# Substitutions in a helical minibinder against UPF0122 protein KHY51_09955

Target, UPF0122 protein KHY51_09955 from Bacillota: MLSDINDITRASLLYDFYGALLTEKQRSVMALYHEENLSLSEIADEYGISRQAVHDALKKAEQALEDYENKLKLIDKLKKTANAAESLKRELKLLEESADIGGQAKIHLRNIKDIVAGLED

Starting binder: SEEEEEEEEEFEEKVKRVNDAIEKLSKLLGGDNPVGLHILKKISVAFKEFAEEKEELEVESSEEMKELQ

Folding the sequences together gives this model.
């Protein structure tokens, strides 16, 4: 999860983290868009409303998700954790590639790398 | 809960194992590898920050989500 966080769009992260807090109406439209990957036109056909009404509903739902993130900052905290892990992995690689580390040192480095990878999950 | 307490103990044990491995690396690198010791010091600082951010993320996400529900 941490290694993937920077590859996921913000809108998808917001929905993944806070979608359960949306009203049922907001969640319904967002589920068709984010989980079922319907276009705005397909969602409009599903509900029998205009494409503009779907766009407005999605925008309002997205703003509600943003409001939760502004208060809770869970995505920001997850990204900070991911960035710290990336920095740590970079330094581990530098030590592993440095000349003159012995085989026993490489064993301890591998142990650290394995534990860090497990903690990222 | 018991499951949350067991998971926290596993986290603390893993943190201790990493710090122990860092200390063993420090002794192996000793006075003969100043570049390696410099990188290892950066690893120690980076790991401390990562562990703190990870622990804060899990505690805060659980408490804050419950408060909103």
């Amino acid at each position: 999860m941490l290694s993937d966080i920077n590859d996921i769009t913000r809108a998808s992260l917001l929905y993944d983290f806070y979608g359960a807090l949306l009203t049922e109406k907001q969640r319904s439209v967002m589920a068709l868009y984010h989980e079922e990957n319907l276009s705005l036109s397909e969602i409009a056909d599903e509900y029998g409303i205009s494409r503009q009404a779907v766009h407005d509903a999605l925008k309002k739902a997205e703003q509600a998700l943003e409001d939760y993130e502004n208060k809770l900052k869970l995505i920001d905290k997850l990204k900070k954790t991911a960035n710290a892990a990336e920095s740590l992995k970079r330094e581990l690689k530098l030590l592993e590639e440095s000349a003159d580390i012995g085989g026993q040192a490489k064993i301890h480095l591998r142990n650290i790398k394995d534990i860090v990878a497990g903690l990222e999950d | 809960s018991e499951e949350e307490e067991e998971e926290e103990e596993e986290f603390e044990e893993k943190v201790k194992r990493v710090n122990d491995a860092i200390e063993k690396l420090s002794k192996l690198l000793g006075g003969d590898n100043p570049v390696g010791l410099h990188i290892l010091k950066k690893i120690s600082v980076a790991f401390k920050e990562f562990a703190e951010e990870k622990e804060e993320l899990e505690v805060e996400s659980s408490e804050e989500m419950k408060e909103l529900q």

The site is largely helical. Binder helix 1 lies along the target's Q104 to L119, while helix 2 runs past the target's L95, E91, L88, T81 and K77 and ends near its L21, Y68 and L72. All structures are computed, and each change in binding is a model's estimate for that variant, with nothing measured. Substitutions always refer to the binder, and each round is compared with the working design, the best so far.

## Round 1: R17H, L25F, L57I

The predicted grip of the R17H/L25F/L57I variant loosens sharply, and it is dropped. Originally, binder R17 rests on target I115, L25 on target A105 and H108, and L57 on target K77 and L78. The variant has no reliable pose. Phenylalanine may crowd position 25, but any of the three could be responsible.

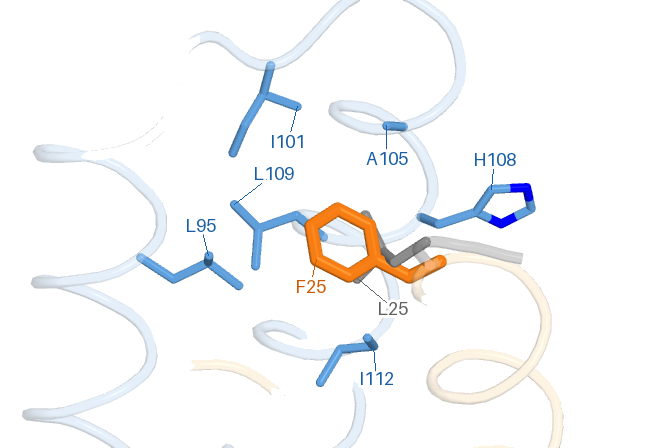
L25F near target A105, H108 and L109, with the old side chain gray, the new one orange and target residues blue. Here and below, any dashes link polar atoms that lie close in one sampled model; a bond that most other predictions lack is treated as absent in the text.

## Round 2: F47Y, F50M

The call for F47Y with F50M is that predicted binding falls steeply. Binder F47 normally covers target L88, V116 and L119, and F50 spans target T81, A84, A85, L88 and L119. The variant cannot be placed with confidence. Burying a hydroxyl or losing a broad ring could each spoil this nonpolar patch.

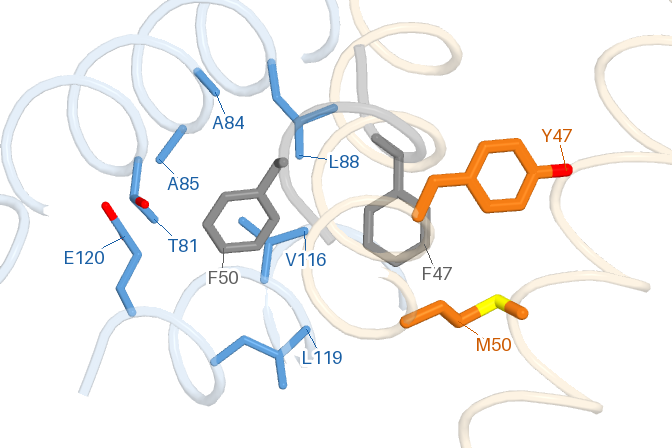
F47Y and F50M laid onto the earlier pose, near target A84, L88, V116 and L119.

## Round 3: E53K, K54L

The computed affinity of the E53K/K54L variant comes out about even, so the working design stays. Both positions still touch target T81, but 53 loses its backbone hydrogen bond there. Leucine 54 packs against target L119, where lysine bonded to the backbone. Elsewhere, binder N33 gains a hydrogen bond to target D100, and binder E64 loses its salt bridge to target K77. These exchanges may cancel.

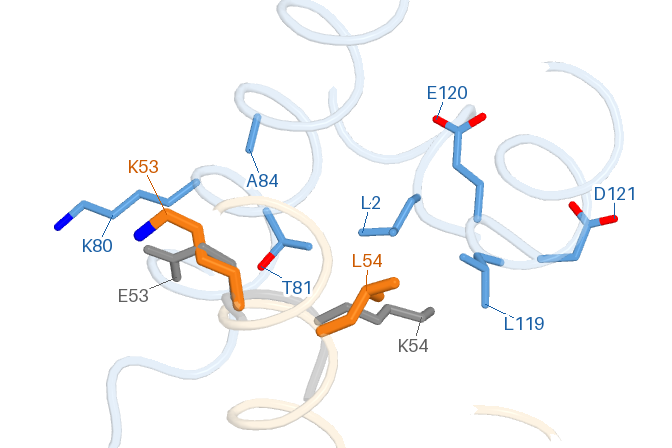
E53K and K54L beside target K80, T81 and L119.

## Round 4: F11L, I43D, L68V

With F11L, I43D and L68V, interaction is predicted to be strongly disfavoured, and no dependable pose emerges. Binder F11 had touched target L119, and binder L68 the target's L21, Y68 and L72; both shrink. Aspartate 43 brings a negative charge to where isoleucine met target E91, L92 and L95. Repulsion and poor solvation make it a plausible, unproven cause.

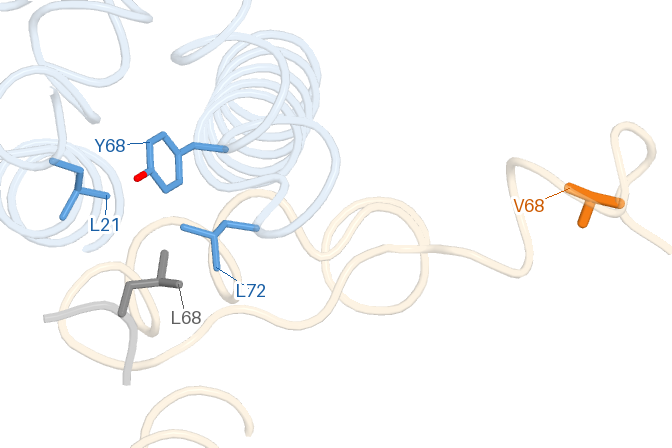
L68V laid onto the earlier pose, with target L21, Y68 and L72.

## Round 5: I22V, A46G, E53S

Here I22V, A46G and E53S are examined, and modelled binding is greatly diminished. Valine 22 sits more firmly on target I112 than isoleucine did, and serine 53 still offers target T81 a hydrogen bond. Glycine 46, however, nearly loses target L88, and binder F50 leaves target A84. Glycine also tends to destabilize helices, so it may loosen this stretch.

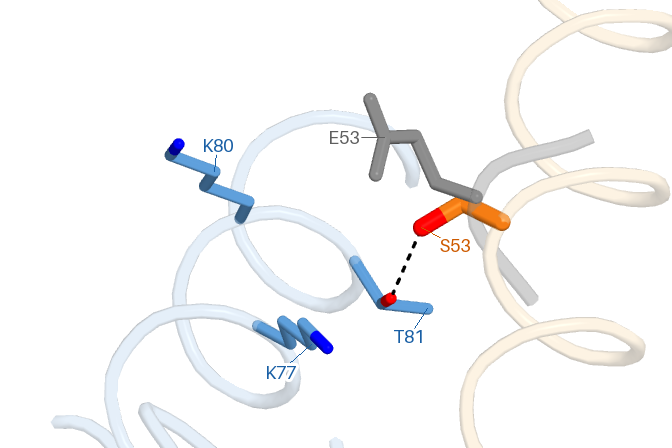
E53S near target K77, K80 and T81.

## Round 6: K24H, L57M

The grip of the K24H/L57M variant is predicted to loosen. Position 24 still meets target H108, and position 57 still lies on target K77 and L78. With the partners unchanged, the contacts do not explain the decline.

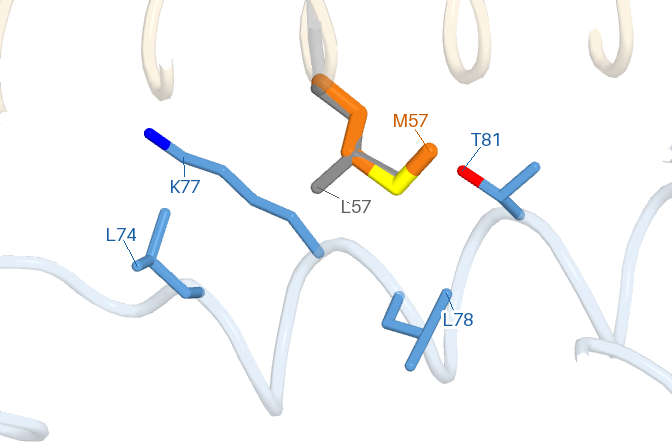
L57M among target L74, K77, L78 and T81.

## Round 7: V18I, I22Y, F50L

For V18I, I22Y and F50L, the computed call is that binding is far down, with no trustworthy pose. Larger side chains replace binder V18, which sat on target I112 and I115, and I22, which grazed target I112. Position 50 again loses its ring. Both replacements of F50 accompany large losses, suggesting that its breadth matters, though neither is tested alone.

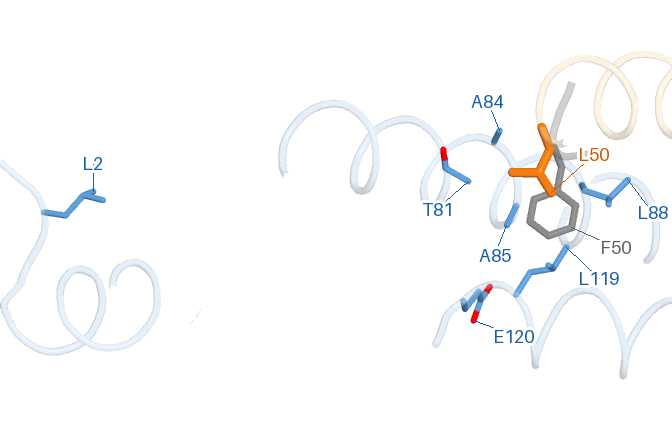
F50L facing target T81, A84, A85, L88 and L119.

## Round 8: N33K, E60D

The predicted affinity of the N33K/E60D variant is roughly level with the working design. In the binder's loop, lysine 33 bonds to the backbone of target D100, which asparagine only brushed. Aspartate 60 preserves the salt bridge to target K77 despite its shorter reach. The extra hydrogen bond brings no evident gain, perhaps because water competes for it.

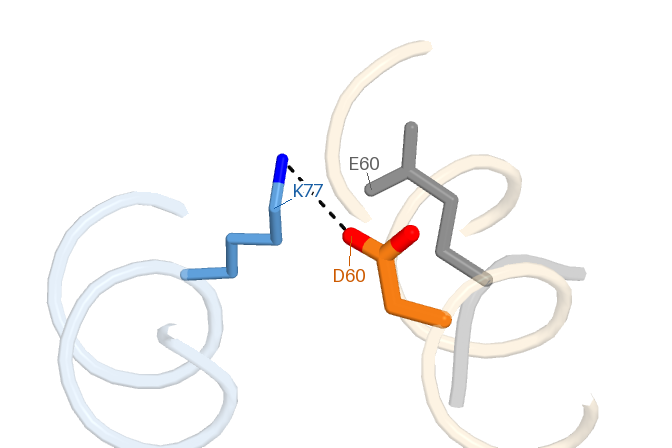
E60D beside target K77.

## Round 9: I22K, E53S

Under I22K and E53S, interaction is expected to be disfavoured, so the starting sequence remains the working design. Lysine 22, like isoleucine, only skims target I112. Serine 53 touches target T81 without a hydrogen bond, but round 3 lost that bond at no net cost. Both serine variants fare poorly, possibly because serine supports a helix less well, yet both also alter position 22.

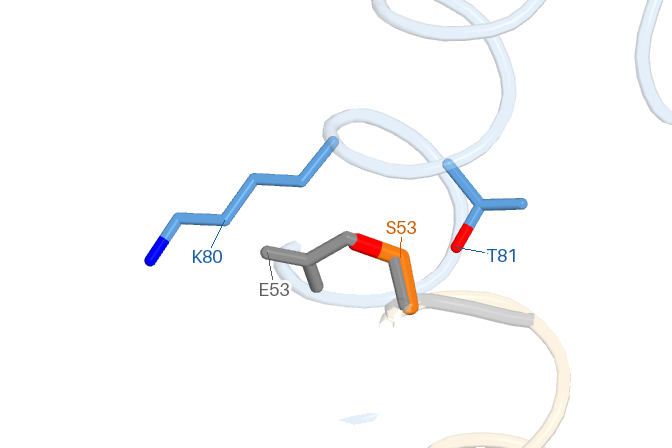
E53S beside target K80 and T81.

## Round 10: A21H, E60T, M65I

Next come A21H, E60T and M65I. Predicted binding is enhanced, and all three enter the working design. Alanine 21 reached only target I112; histidine also lies against target H108 and N111 and forms a hydrogen bond to H108. Threonine 60 keeps contact with target K77 and adds L74, while the salt bridges from binder 60 and E64 disappear. Isoleucine 65 has no steady partner in this model, where methionine grazed target L74. Histidine's mix of ring surface and polarity is an attractive explanation, though it is not isolated.

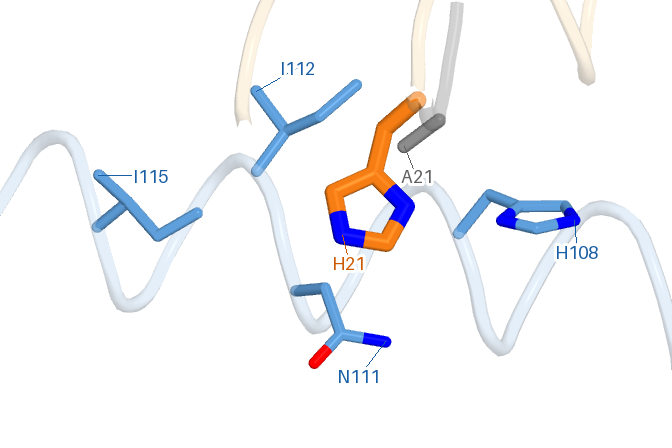
A21H with target H108, N111, I112 and I115.

## Round 11: R17Q, L40A, K54L

The modelled grip of the R17Q/L40A/K54L variant neither tightens nor loosens appreciably, and it is set aside. Glutamine 17 mostly withdraws from target I115, alanine 40 gives up a faint contact with target L95, and leucine 54 again trades a hydrogen bond for packing on target L119. Binder L25 shifts from target H108 to L95, which may compensate.

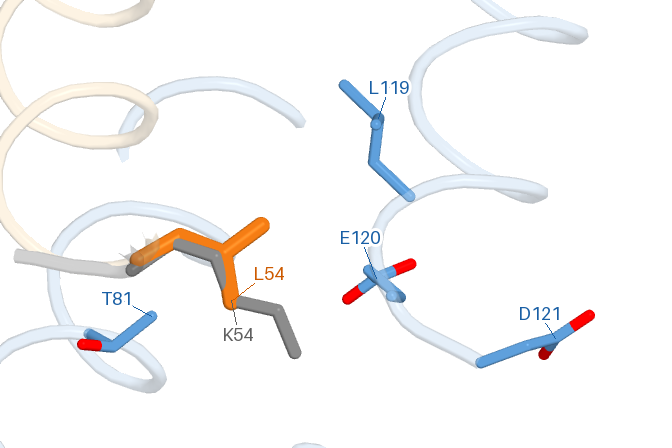
K54L near target T81, L119 and E120.

## Round 12: L29H, E67R

The call for L29H with E67R is that predicted binding stays flat. Histidine 29 gives up leucine's contact with target L95 and only brushes target I101 and A105. Position 67, previously without a partner, now puts a positive charge near target K71. New packing by binder L40, L57 and I65, on target L95, F17 and L21 respectively, may offset these costs.

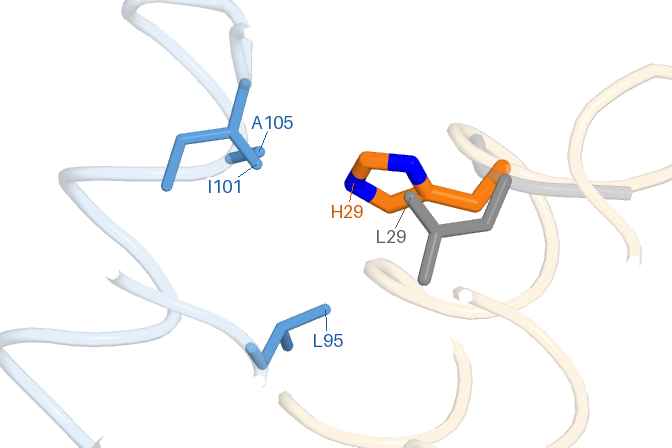
L29H near target L95, I101 and A105.

## Round 13: E53K, K54L

The computed affinity of E53K/K54L, now on the H21 background, comes out about even, and the pair is not kept. Lysine 53 retains glutamate's contacts with target K80 and T81, including the backbone hydrogen bond. Leucine 54 makes its familiar exchange at target L119, suggesting that packing can stand in for lysine's hydrogen bond.

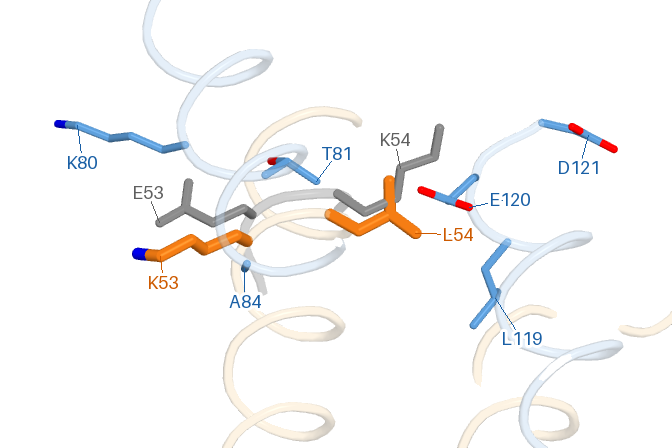
E53K and K54L with target K80, T81, L119 and E120.

## Round 14: V18N, H21Y

With V18N and H21Y, predicted interaction is heavily disfavoured, and the pose becomes uncertain. Asparagine puts a polar amide where valine met target I112 and I115. Tyrosine is longer than histidine and may not reproduce its fit or its hydrogen bond to target H108. Either could account for the loss.

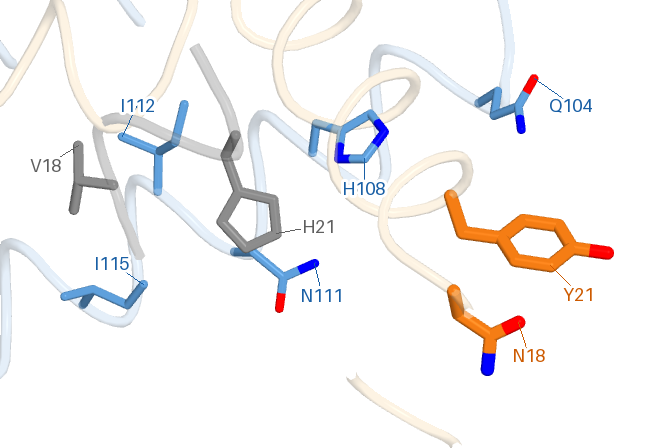
V18N and H21Y laid onto the earlier pose, near target H108, N111, I112 and I115.

## Round 15: K42R, E53K

Here K42R and E53K are examined. Computed binding is enhanced, and both are carried forward. Lysine 42 only leaned on target E91, whereas arginine adds a salt bridge, plausibly through its longer reach and broad charged group. Lysine 53 keeps the existing contacts with target K80 and T81. E53K gave no gain alongside K54L, which points toward R42 without proving it.

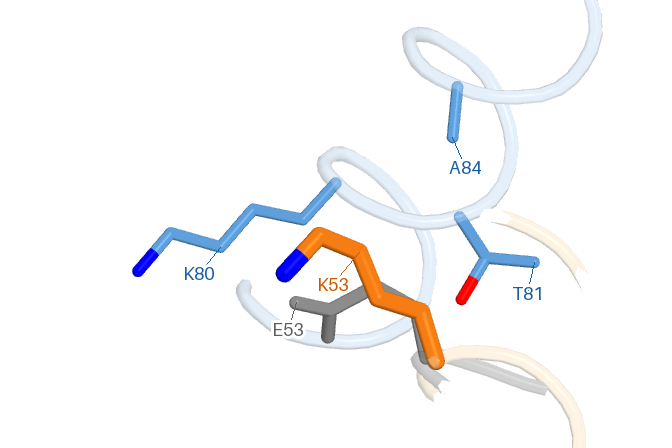
E53K beside target K80, T81 and A84.

## Round 16: A46Y, L68W

The expected grip of the A46Y/L68W variant loosens, and it is dropped. Tyrosine 46 extends beyond target L88 to S87 and E91. Tryptophan 68 keeps target L21 and L72 but loses target Y68, while binder S61 and Q69 lose target L74 and L21 respectively. The added bulk may displace the end of helix 2, despite new hydrogen bonds from binder N33 and T60.

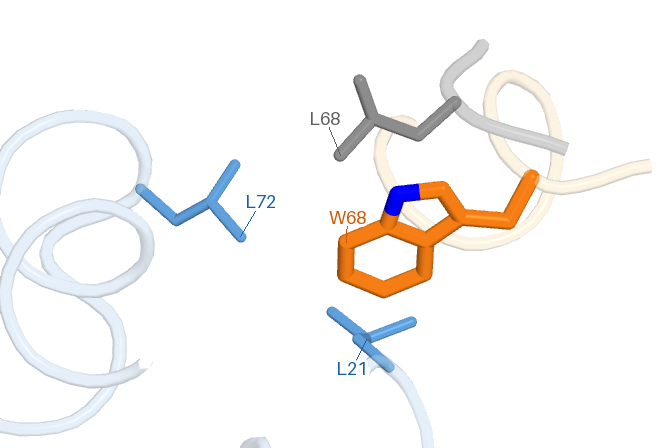
L68W with target L21 and L72, the old binder laid onto the new pose.

## Round 17: E23D, K24A

For E23D with K24A, the predicted call is essentially flat. Neither acid at position 23 has a steady target partner. Alanine 24 still touches target H108, so lysine's length and charge appear dispensable there.

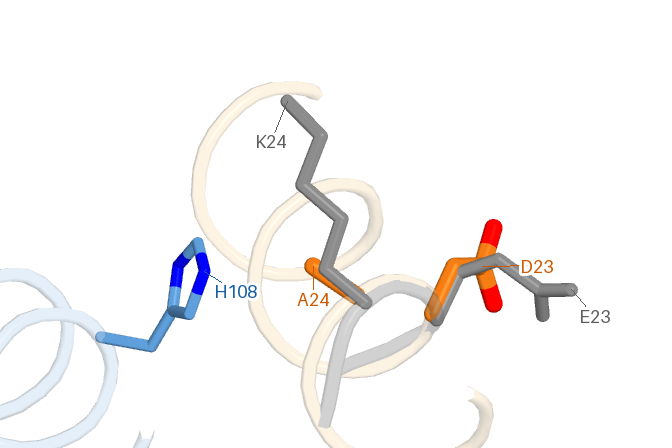
E23D and K24A near target H108.

## Round 18: K24A, H38A, I43V

The modelled affinity of the K24A/H38A/I43V variant comes out about even, leaving the working design unchanged. Alanine 24 again reaches target H108, and position 38 makes no lasting contact before or after. Valine 43 loses target L95 but keeps E91 and L92. Beside the aspartate of round 4, this suggests that nonpolar character matters more here than exact size.

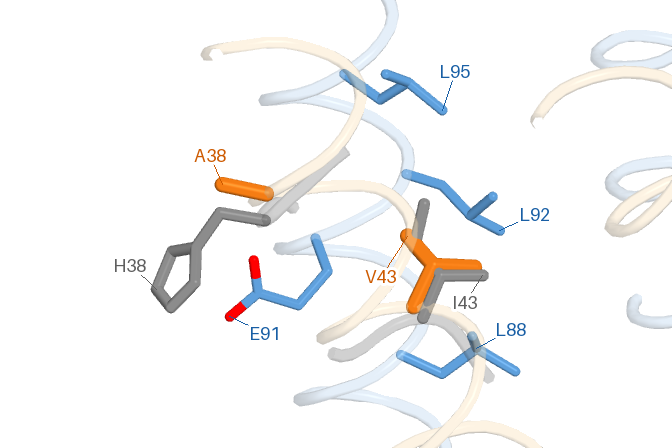
H38A and I43V with target L88, E91, L92 and L95.

## What the target wants

The best design is that of round 15, carrying A21H, K42R, E53K, E60T and M65I. It is predicted to bind far better than the start, with a confidently modelled interface.

Final binder: SEEEEEEEEEFEEKVKRVNDHIEKLSKLLGGDNPVGLHILKRISVAFKEFAEKKEELEVTSSEEIKELQ

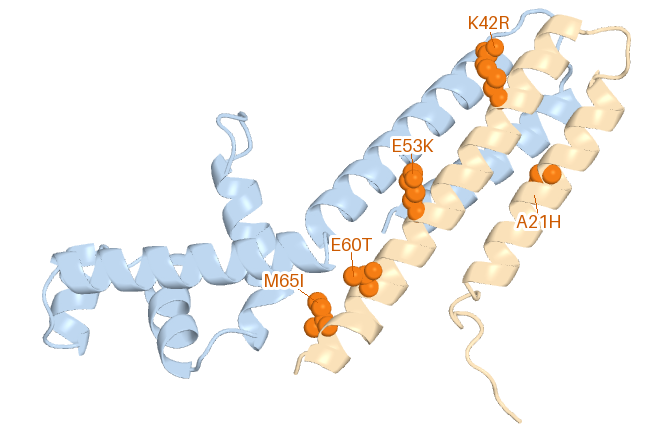
The final complex, with the target pale blue, the binder pale orange and side chains that differ from the start as orange spheres.

The predictions favor a nonpolar centre, with binder F47 and F50 over the target's L88 and L119, V18 on target I112 and I115, and L25 on target A105, H108 and L109. Position 43 suits isoleucine or valine, and 46 a small, helix-friendly alanine. Along the rest of helix 2, binder L57 meets target K77 and L78, while I65 and L68 in the final model cover the patch around target L21.

Beside this centre, the models favor side chains that both pack and make a polar contact: histidine 21 against target H108 and arginine 42 against target E91. Binder positions 24 and 54 appear more forgiving, and salt bridges to target K77 seem optional.

Since substitutions always come in groups, the cautions are inferences. The predictions argue against replacing either central phenylalanine, putting polar or charged groups at 18 or 43, using glycine at 46 or serine at 53, and adding large rings at 46 and 68 together.